Target, an ArsR family transcriptional regulator: MEKEVKVLKALAHPIRLKIIKKLSHGELCVCKLSEDVEFTQSNLSQHLRILKDAEILKARKEGMWTYYSITNNKILDIISMIENLK

Starting binder, a nanobody: DVQLVESGGGSVQAGGSLRLSCAASGRTFSNMVMAWFRQAPGKEREFVVAIDVDGGSTSYADSVKGRFTISVDNAKDTVYLQMNSLKPEDTAVYYCAAGDMGGDPDDPFKYWGLGTQVTVSS

Here is the predicted structure of the unmutated complex.
Amino acid sequence: MEKEVKVLKALAHPIRLKIIKKLSHGELCVCKLSEDVEFTQSNLSQHLRILKDAEILKARKEGMWTYYSITNNKILDIISMIENLK
Amino acid sequence: DVQLVESGGGSVQAGGSLRLSCAASGRTFSNMVMAWFRQAPGKEREFVVAIDVDGGSTSYADSVKGRFTISVDNAKDTVYLQMNSLKPEDTAVYYCAAGDMGGDPDDPFKYWGLGTQVTVSS
């Protein structure tokens, strides 16, 4: 259960949910993620590290930038189910 | 710690040129990334261009490639944005941003200027 708890803890932050949703349309560099004022006013690198450590995101380096993408799109289904618990 | 002051904004006709400056104080440029972002009224902030000050590597948004050029004057701790072939869509407040690339490549832009207005009329 440690992996499942780690994933749930990583999802339990509004900024991290927003990051995941921004990445739902594909891979983005840190340059593009920095367009969001909420991300640059928070500790973006710490949030990305938490999401990467939980294996929700994966990273690759190209040129100046690290690019982030969703490891398994099932995470989006989980978030949608939570939103639908109205 | 680092203070960024933009200058060089103004009004210009479409097809014209402007050069923006961003002067940094509080530390030397070593191990820094310097960038320009812009925000048009009612729109979200947009990445424009960045430069790795030490290595000279650049990254341009697709919307400005071939029209905008970033450069550095290390003697003045100043970054320039040469904007050519300006379009009304380039109208925005332009913000200088900076971060430390020497340690963590995920370290986002921590320092931001107050911005300079660029207006391009048709």

Residues are numbered sequentially along each chain, not by an antibody scheme. The site spans the target's helices, a loop bearing Met64, and strands bearing Lys61, Trp65 and Tyr68. The binder meets it with CDR2, CDR3 and its framework. Nothing here is measured: structures and outcomes alike are computed predictions.

All edits are in the binder, and each mutant is compared with its parent, the best design so far.

## Mutant 1

In CDR3, Asp106 hydrogen-bonds to target Tyr68, Pro108 touches target Leu44, and Phe109 rests on target Ser34 and Trp65. Is predicted binding better with p.Asp106Ser/p.Pro108Glu/p.Phe109His?

Result: No, far worse, with no reliable pose. Making two nonpolar contacts polar may be the cost.

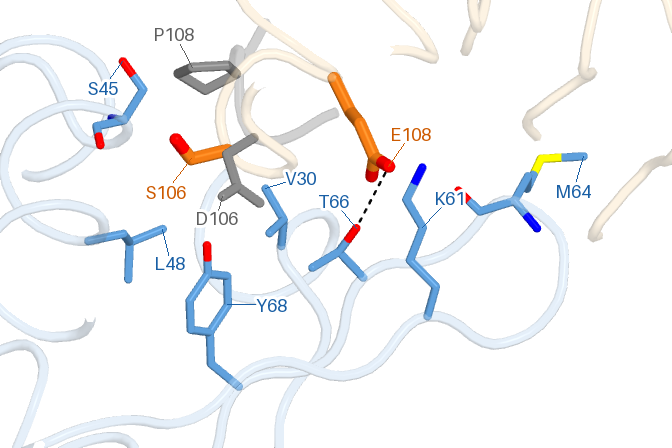
p.Asp106Ser/p.Pro108Glu near target Val30, Ser45 and Tyr68, with old side chains gray, new ones orange and target residues blue. Here and below, any dashes link polar atoms that lie close in one sampled model; the text follows the consensus of the predictions, so the two can differ.

## Mutant 2

CDR1's Val33 grazes target Met64 and Trp65, while Asp104 and Asp106 bond with target Arg49 and Tyr68 respectively. Is p.Val33Thr/p.Asp104Thr/p.Asp106Ile predicted to hold on as well as before?

Result: No, far less well. No trustworthy pose emerges to show which edit matters.

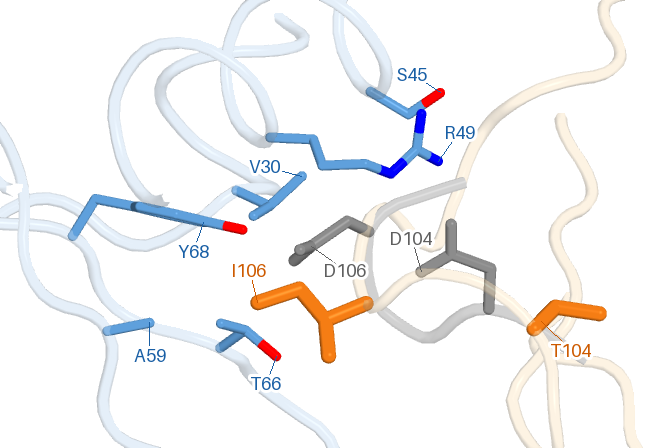
p.Asp104Thr/p.Asp106Ile near target Ser45, Arg49 and Tyr68.

## Mutant 3

CDR2's Ser59 hydrogen-bonds to target Trp65, which Phe109 also touches. Does p.Ser59Arg/p.Phe109Trp impair predicted binding?

Result: Yes, severely, and the pose is uncertain. Two larger side chains may crowd that tryptophan.

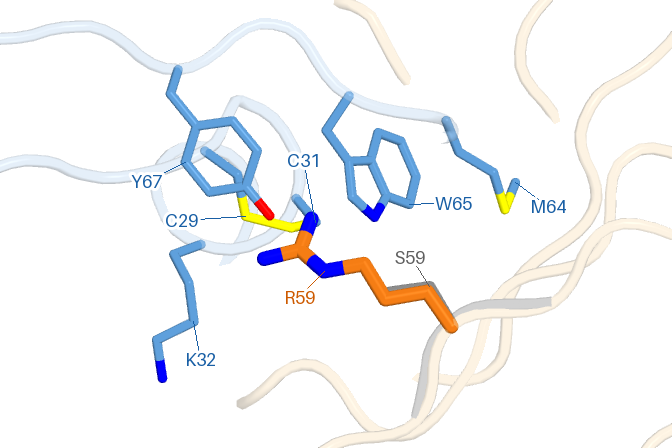
p.Ser59Arg near target Met64 and Trp65, overlaid on the parent's pose.

## Mutant 4

Val33 lies at the interface's edge, while CDR2's Ala50 and Ser57 touch target Trp65 and Met64 respectively. True or false: p.Val33Ile/p.Ala50Lys/p.Ser57Tyr weakens predicted binding.

Result: True, greatly, with no dependable pose. A long, charged lysine may not fit where alanine meets the ring.

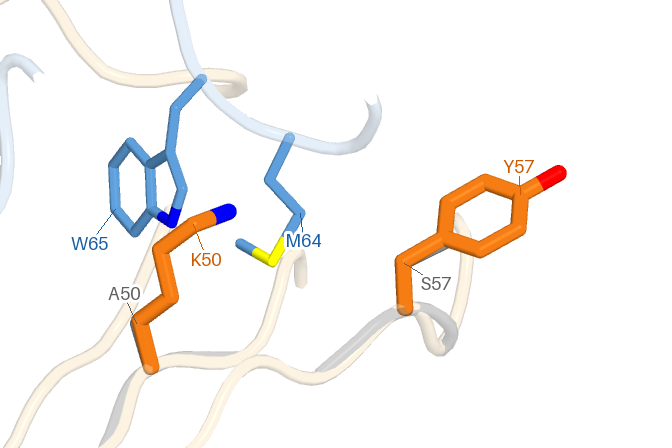
p.Ala50Lys/p.Ser57Tyr near target Met64 and Trp65, overlaid on the parent's pose.

## Mutant 5

Ser57 touches target Met64, Asp106 target Ser45 and Tyr68, and Pro108 target Leu44. Does predicted binding get worse or better with p.Ser57Glu/p.Asp106Gly/p.Pro108Val?

Result: Better, and this becomes the parent. Glu57 hydrogen-bonds to the backbone of target Met64, Val108 meets target Val30, and Gly106 keeps only faint contacts. Binder residues 101, 104 and 105 gain contacts too, suggesting that CDR3 resettles.

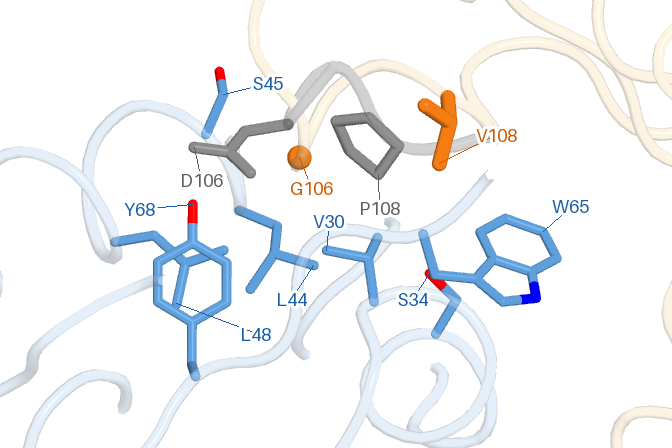
p.Asp106Gly/p.Pro108Val near target Val30, Leu44 and Ser45.

## Mutant 6

CDR3's Gly99 and Gly102 make no lasting contact, and Gly106 skims the target around Ser45 and Leu48. Does p.Gly99Met/p.Gly102Ser/p.Gly106Ile make a better predicted binder?

Result: Yes, and all three edits carry forward. Met99 lies against target Val30 and Trp65, Ile106 covers target Ser45, Leu48 and Arg49, and Ser102 stays clear. Added nonpolar packing probably outweighs the loss of Glu57's hydrogen bond.

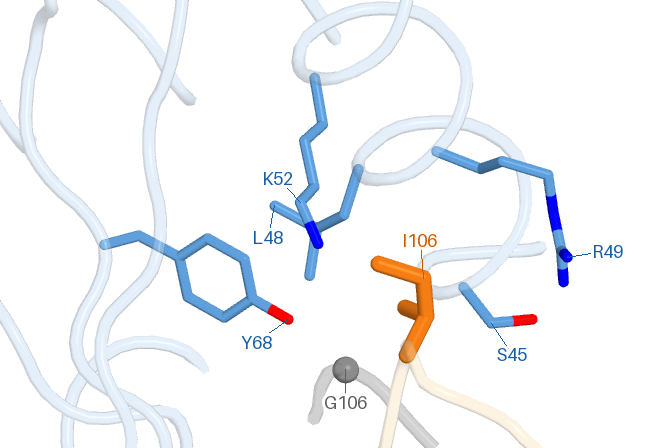
p.Gly106Ile near target Ser45, Leu48 and Arg49, with the parent overlaid on the new pose.

## Mutant 7

CDR3's Asp104 and Asp107 form salt bridges with target Arg49 and Lys61 respectively. Is predicted binding better with p.Asp104Asn/p.Asp107Arg?

Result: Yes, and this is the new parent. Both bridges vanish, Asn104 only brushes target Ser45, and Arg107 sits near the like charge of target Lys61. The contacts do not explain the gain.

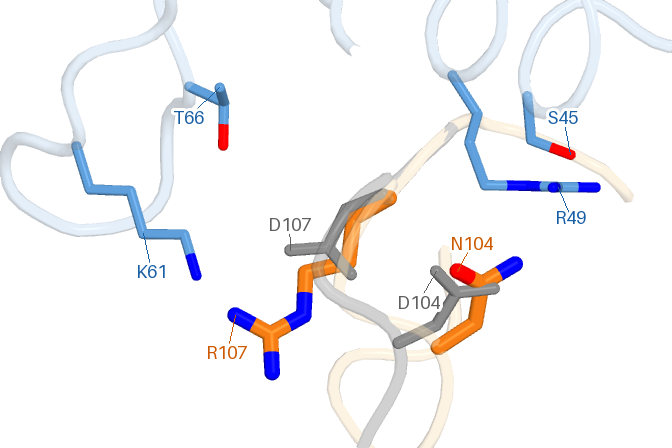
p.Asp104Asn/p.Asp107Arg near target Arg49 and Lys61.

## Mutant 8

Glu57 touches target Met64, Arg107 neighbors target Lys61, and Phe109 rests on target Trp65. Is p.Glu57Lys/p.Arg107Lys/p.Phe109Tyr predicted to hold on as well as before?

Result: No, far less well, with no settled pose. Tyrosine's extra hydroxyl may fit poorly, though the lysines could contribute.

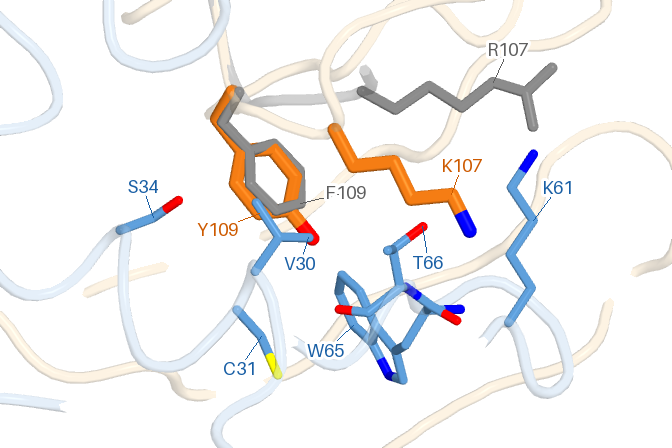
p.Arg107Lys/p.Phe109Tyr near target Lys61 and Trp65, overlaid on the parent's pose.

## Mutant 9

CDR3's Pro105 grazes target Lys61, and Val108 nestles against target Val30, Leu44 and Ser45. Does p.Pro105Gly/p.Val108Leu impair predicted binding?

Result: Yes. Gly105 makes no stable contact, and neither Leu108 nor Met99 reaches target Val30. A looser loop or leucine's different shape could be responsible.

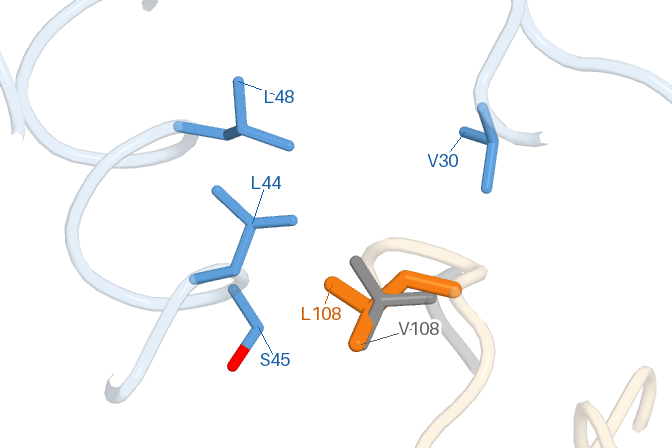
p.Val108Leu near target Val30, Leu44 and Ser45.

## Mutant 10

Glu57 and CDR3's Met101 touch target Met64, while Ile106 covers target Ser45, Leu48 and Arg49. True or false: p.Glu57Lys/p.Met101Ile/p.Ile106Leu weakens predicted binding.

Result: True. Leu106 keeps those contacts and adds target Tyr68, but Lys57 and Ile101 largely let go of target Met64. That may be the cost, although Ser59 now reaches it.

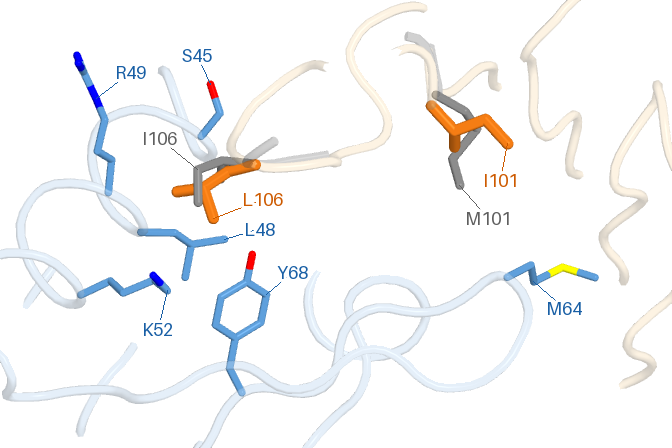
p.Met101Ile/p.Ile106Leu near target Leu48, Met64 and Tyr68.

## Mutant 11

Glu57 sits against target Met64, Ile106 against target Leu48, and Arg107 near target Lys61. Does predicted binding get worse or better with p.Glu57Trp/p.Ile106Glu/p.Arg107Tyr?

Result: Much worse, although Glu106 forms a salt bridge with target Lys52 and Tyr107 leans on target Lys61. Trp57 hardly reaches target Met64, but the contacts leave so large a drop unexplained.

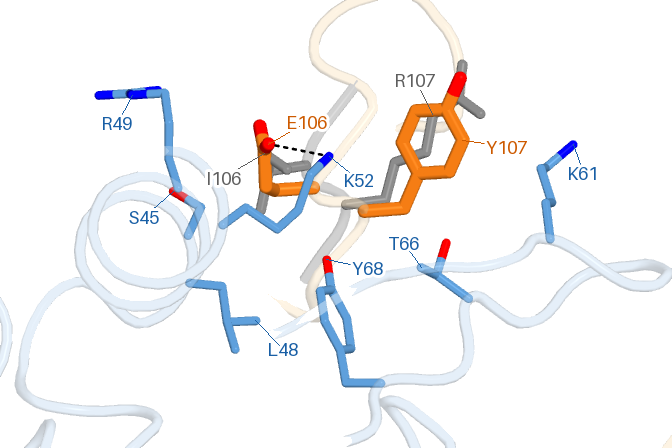
p.Ile106Glu/p.Arg107Tyr near target Lys52 and Lys61.

## Mutant 12

CDR2's Thr58 brushes target Met64, Arg107 neighbors target Lys61, and Val108 touches target Val30, Leu44 and Ser45. Does p.Thr58Val/p.Arg107Leu/p.Val108Asn make a better predicted binder?

Result: No, a far worse one. Val58 and Leu107 make only glancing contact, and Asn108 retains just target Leu44. A polar amide probably suits this greasy patch poorly.

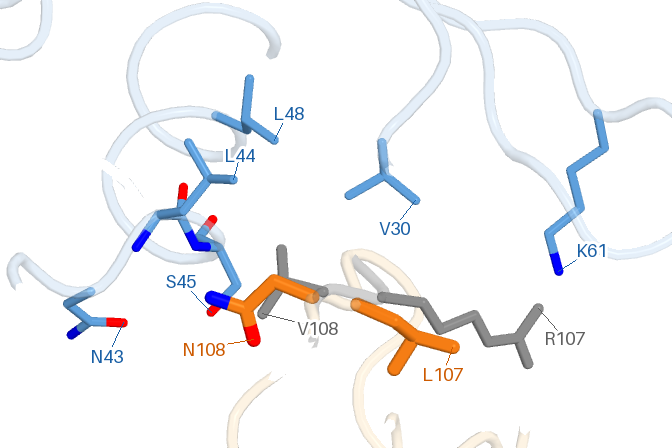
p.Arg107Leu/p.Val108Asn near target Val30, Leu44 and Lys61.

## Mutant 13

CDR2's Ile51 grazes target Met64, and Ser59 hydrogen-bonds to target Trp65. Is predicted binding better with p.Ile51Val/p.Ser59Asn?

Result: No, about the same, so the parent stays. Val51 remains peripheral, and Asn59 trades target Trp65 for Met64, suggesting that the hydrogen bond is replaceable.

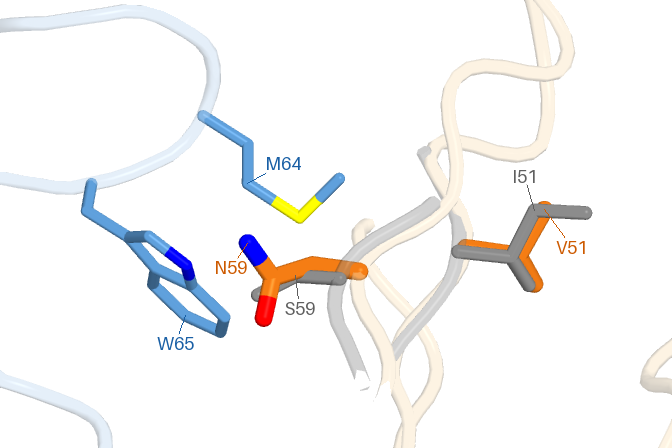
p.Ile51Val/p.Ser59Asn near target Met64 and Trp65.

## Mutant 14

Glu57 touches target Met64, Ile106 spans target Ser45, Leu48 and Arg49, and Arg107 neighbors target Lys61. Is p.Glu57Gln/p.Ile106Glu/p.Arg107Asp predicted to hold on as well as before?

Result: Yes, about as well, and the parent stays. Gln57 keeps its contact, Glu106 pairs with target Arg49 and Lys52, and Asp107 pairs with target Lys61. These exposed salt bridges may only repay the cost of displacing water. Glu106 alone evidently does not account for mutant 11's drop.

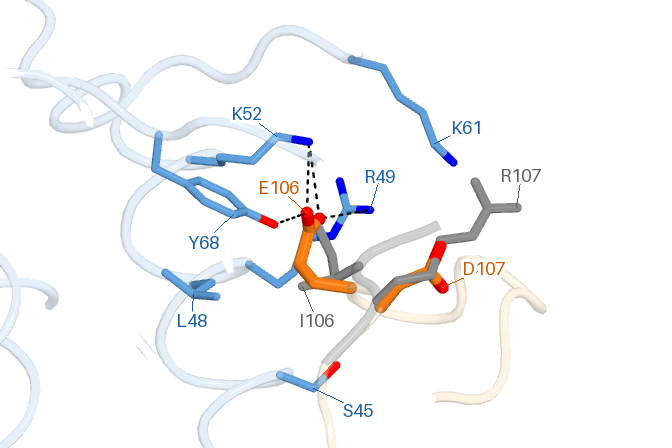
p.Ile106Glu/p.Arg107Asp near target Arg49, Lys52 and Lys61.

## Mutant 15

Ser59 hydrogen-bonds to target Trp65, and Ile106 covers target Ser45, Leu48 and Arg49. Does p.Ser59Met/p.Ile106Leu impair predicted binding?

Result: Yes, severely. Met59 touches target Trp65 without the bond, and Leu106 meets only target Arg49 and Tyr68. Leucine keeps more contacts in mutant 10, so methionine's bulk may be shifting the fit.

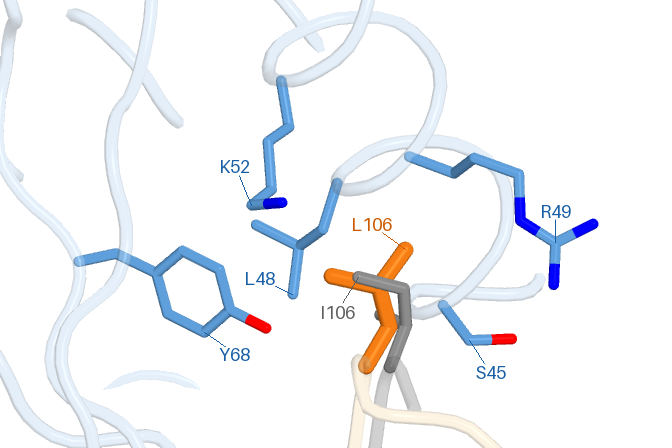
p.Ile106Leu near target Leu48, Arg49 and Tyr68.

## Mutant 16

Ile106 touches target Ser45, Leu48 and Arg49, and Val108 target Val30, Leu44 and Ser45. True or false: p.Ile106Arg/p.Val108Ile weakens predicted binding.

Result: True. Ile108 keeps valine's contacts, but Arg106 merely skims target Ser45, perhaps repelled by target Arg49 and Lys52.

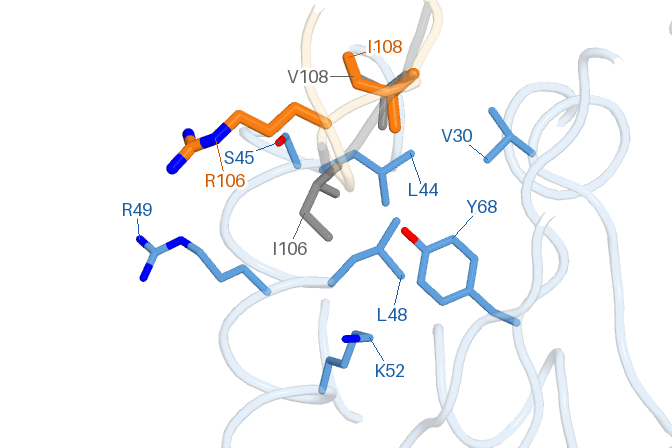
p.Ile106Arg/p.Val108Ile near target Val30, Arg49 and Lys52.

## Mutant 17

CDR2's Asp52 grazes target Met64, Asn104 brushes target Ser45, and Phe109 rests on target Trp65. Does predicted binding get worse or better with p.Asp52Asn/p.Asn104Tyr/p.Phe109Val?

Result: Much worse, with no reliable pose. Losing the aromatic ring beside the tryptophan is a plausible cause.

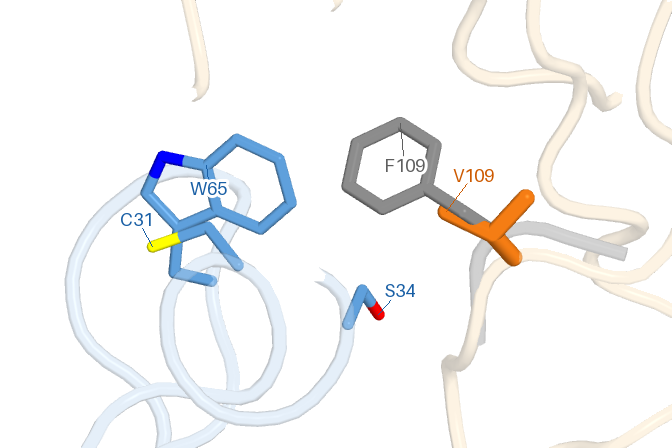
p.Phe109Val near target Cys31, Ser34 and Trp65.

## Mutant 18

Glu57 touches target Met64, Val108 target Val30 and Leu44, and Phe109 target Trp65. Does p.Glu57Asp/p.Val108Thr/p.Phe109Tyr make a better predicted binder?

Result: No, a far worse one, with an uncertain pose. Two new hydroxyls at largely nonpolar contacts may be the problem.

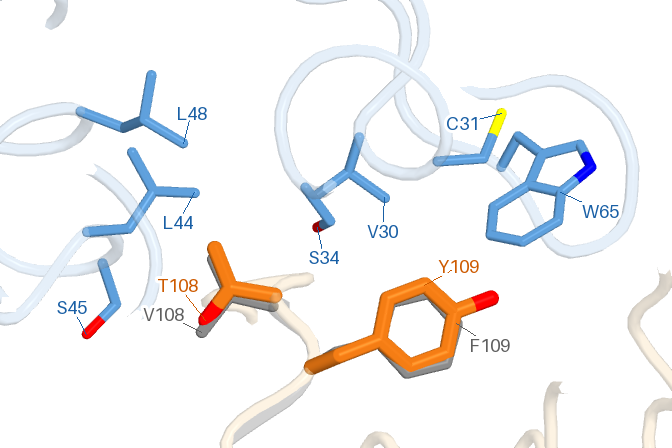
p.Val108Thr/p.Phe109Tyr near target Val30, Leu44 and Trp65, overlaid on the parent's pose.

## What the predictions favor

The best design is mutant 7, carrying the edits of mutants 5, 6 and 7. It is predicted to bind far better than the starting binder, with a confidently modelled interface.

Its sequence: DVQLVESGGGSVQAGGSLRLSCAASGRTFSNMVMAWFRQAPGKEREFVVAIDVDGGETSYADSVKGRFTISVDNAKDTVYLQMNSLKPEDTAVYYCAAMDMSGNPIRVFKYWGLGTQVTVSS

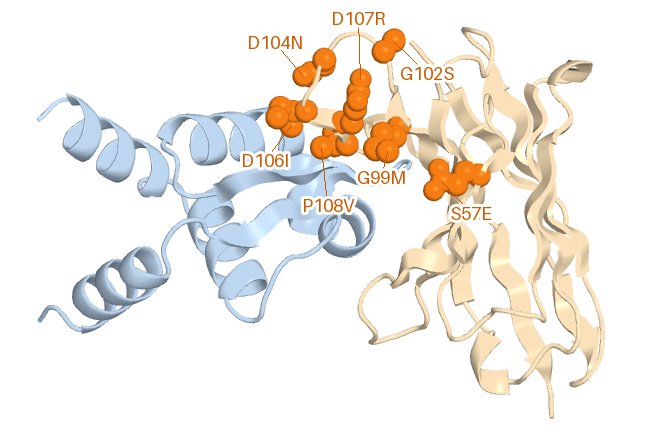
The final complex, target pale blue and binder pale orange, with side chains that differ from the start as orange spheres.

The predictions favor nonpolar CDR3 packing: Met99 against target Val30 and Trp65, Val108 against target Val30 and Leu44, and Phe109 on target Trp65. Every mutant replacing Phe109 loses a reliable pose. Position 106 suits isoleucine over target Leu48, or glutamate in the company of Gln57 and Asp107.

Around target Met64 and Trp65, the favored binder residues are Val33, Met101, Glu57, a small Ala50, and a compact polar residue at 59. The framework, never edited, supplies the rest: binder Phe37, Arg45, Phe47 and Trp112 meet the target between Cys31 and Thr40, and binder Glu44 pairs with target Lys22.

The predictions discourage long side chains at binder positions 50 and 59, lysine or aromatics at 57, arginine at 106 and polar residues at 108. Extra salt bridges bring no clear predicted gain. Since every mutant combines edits, these preferences remain inferences.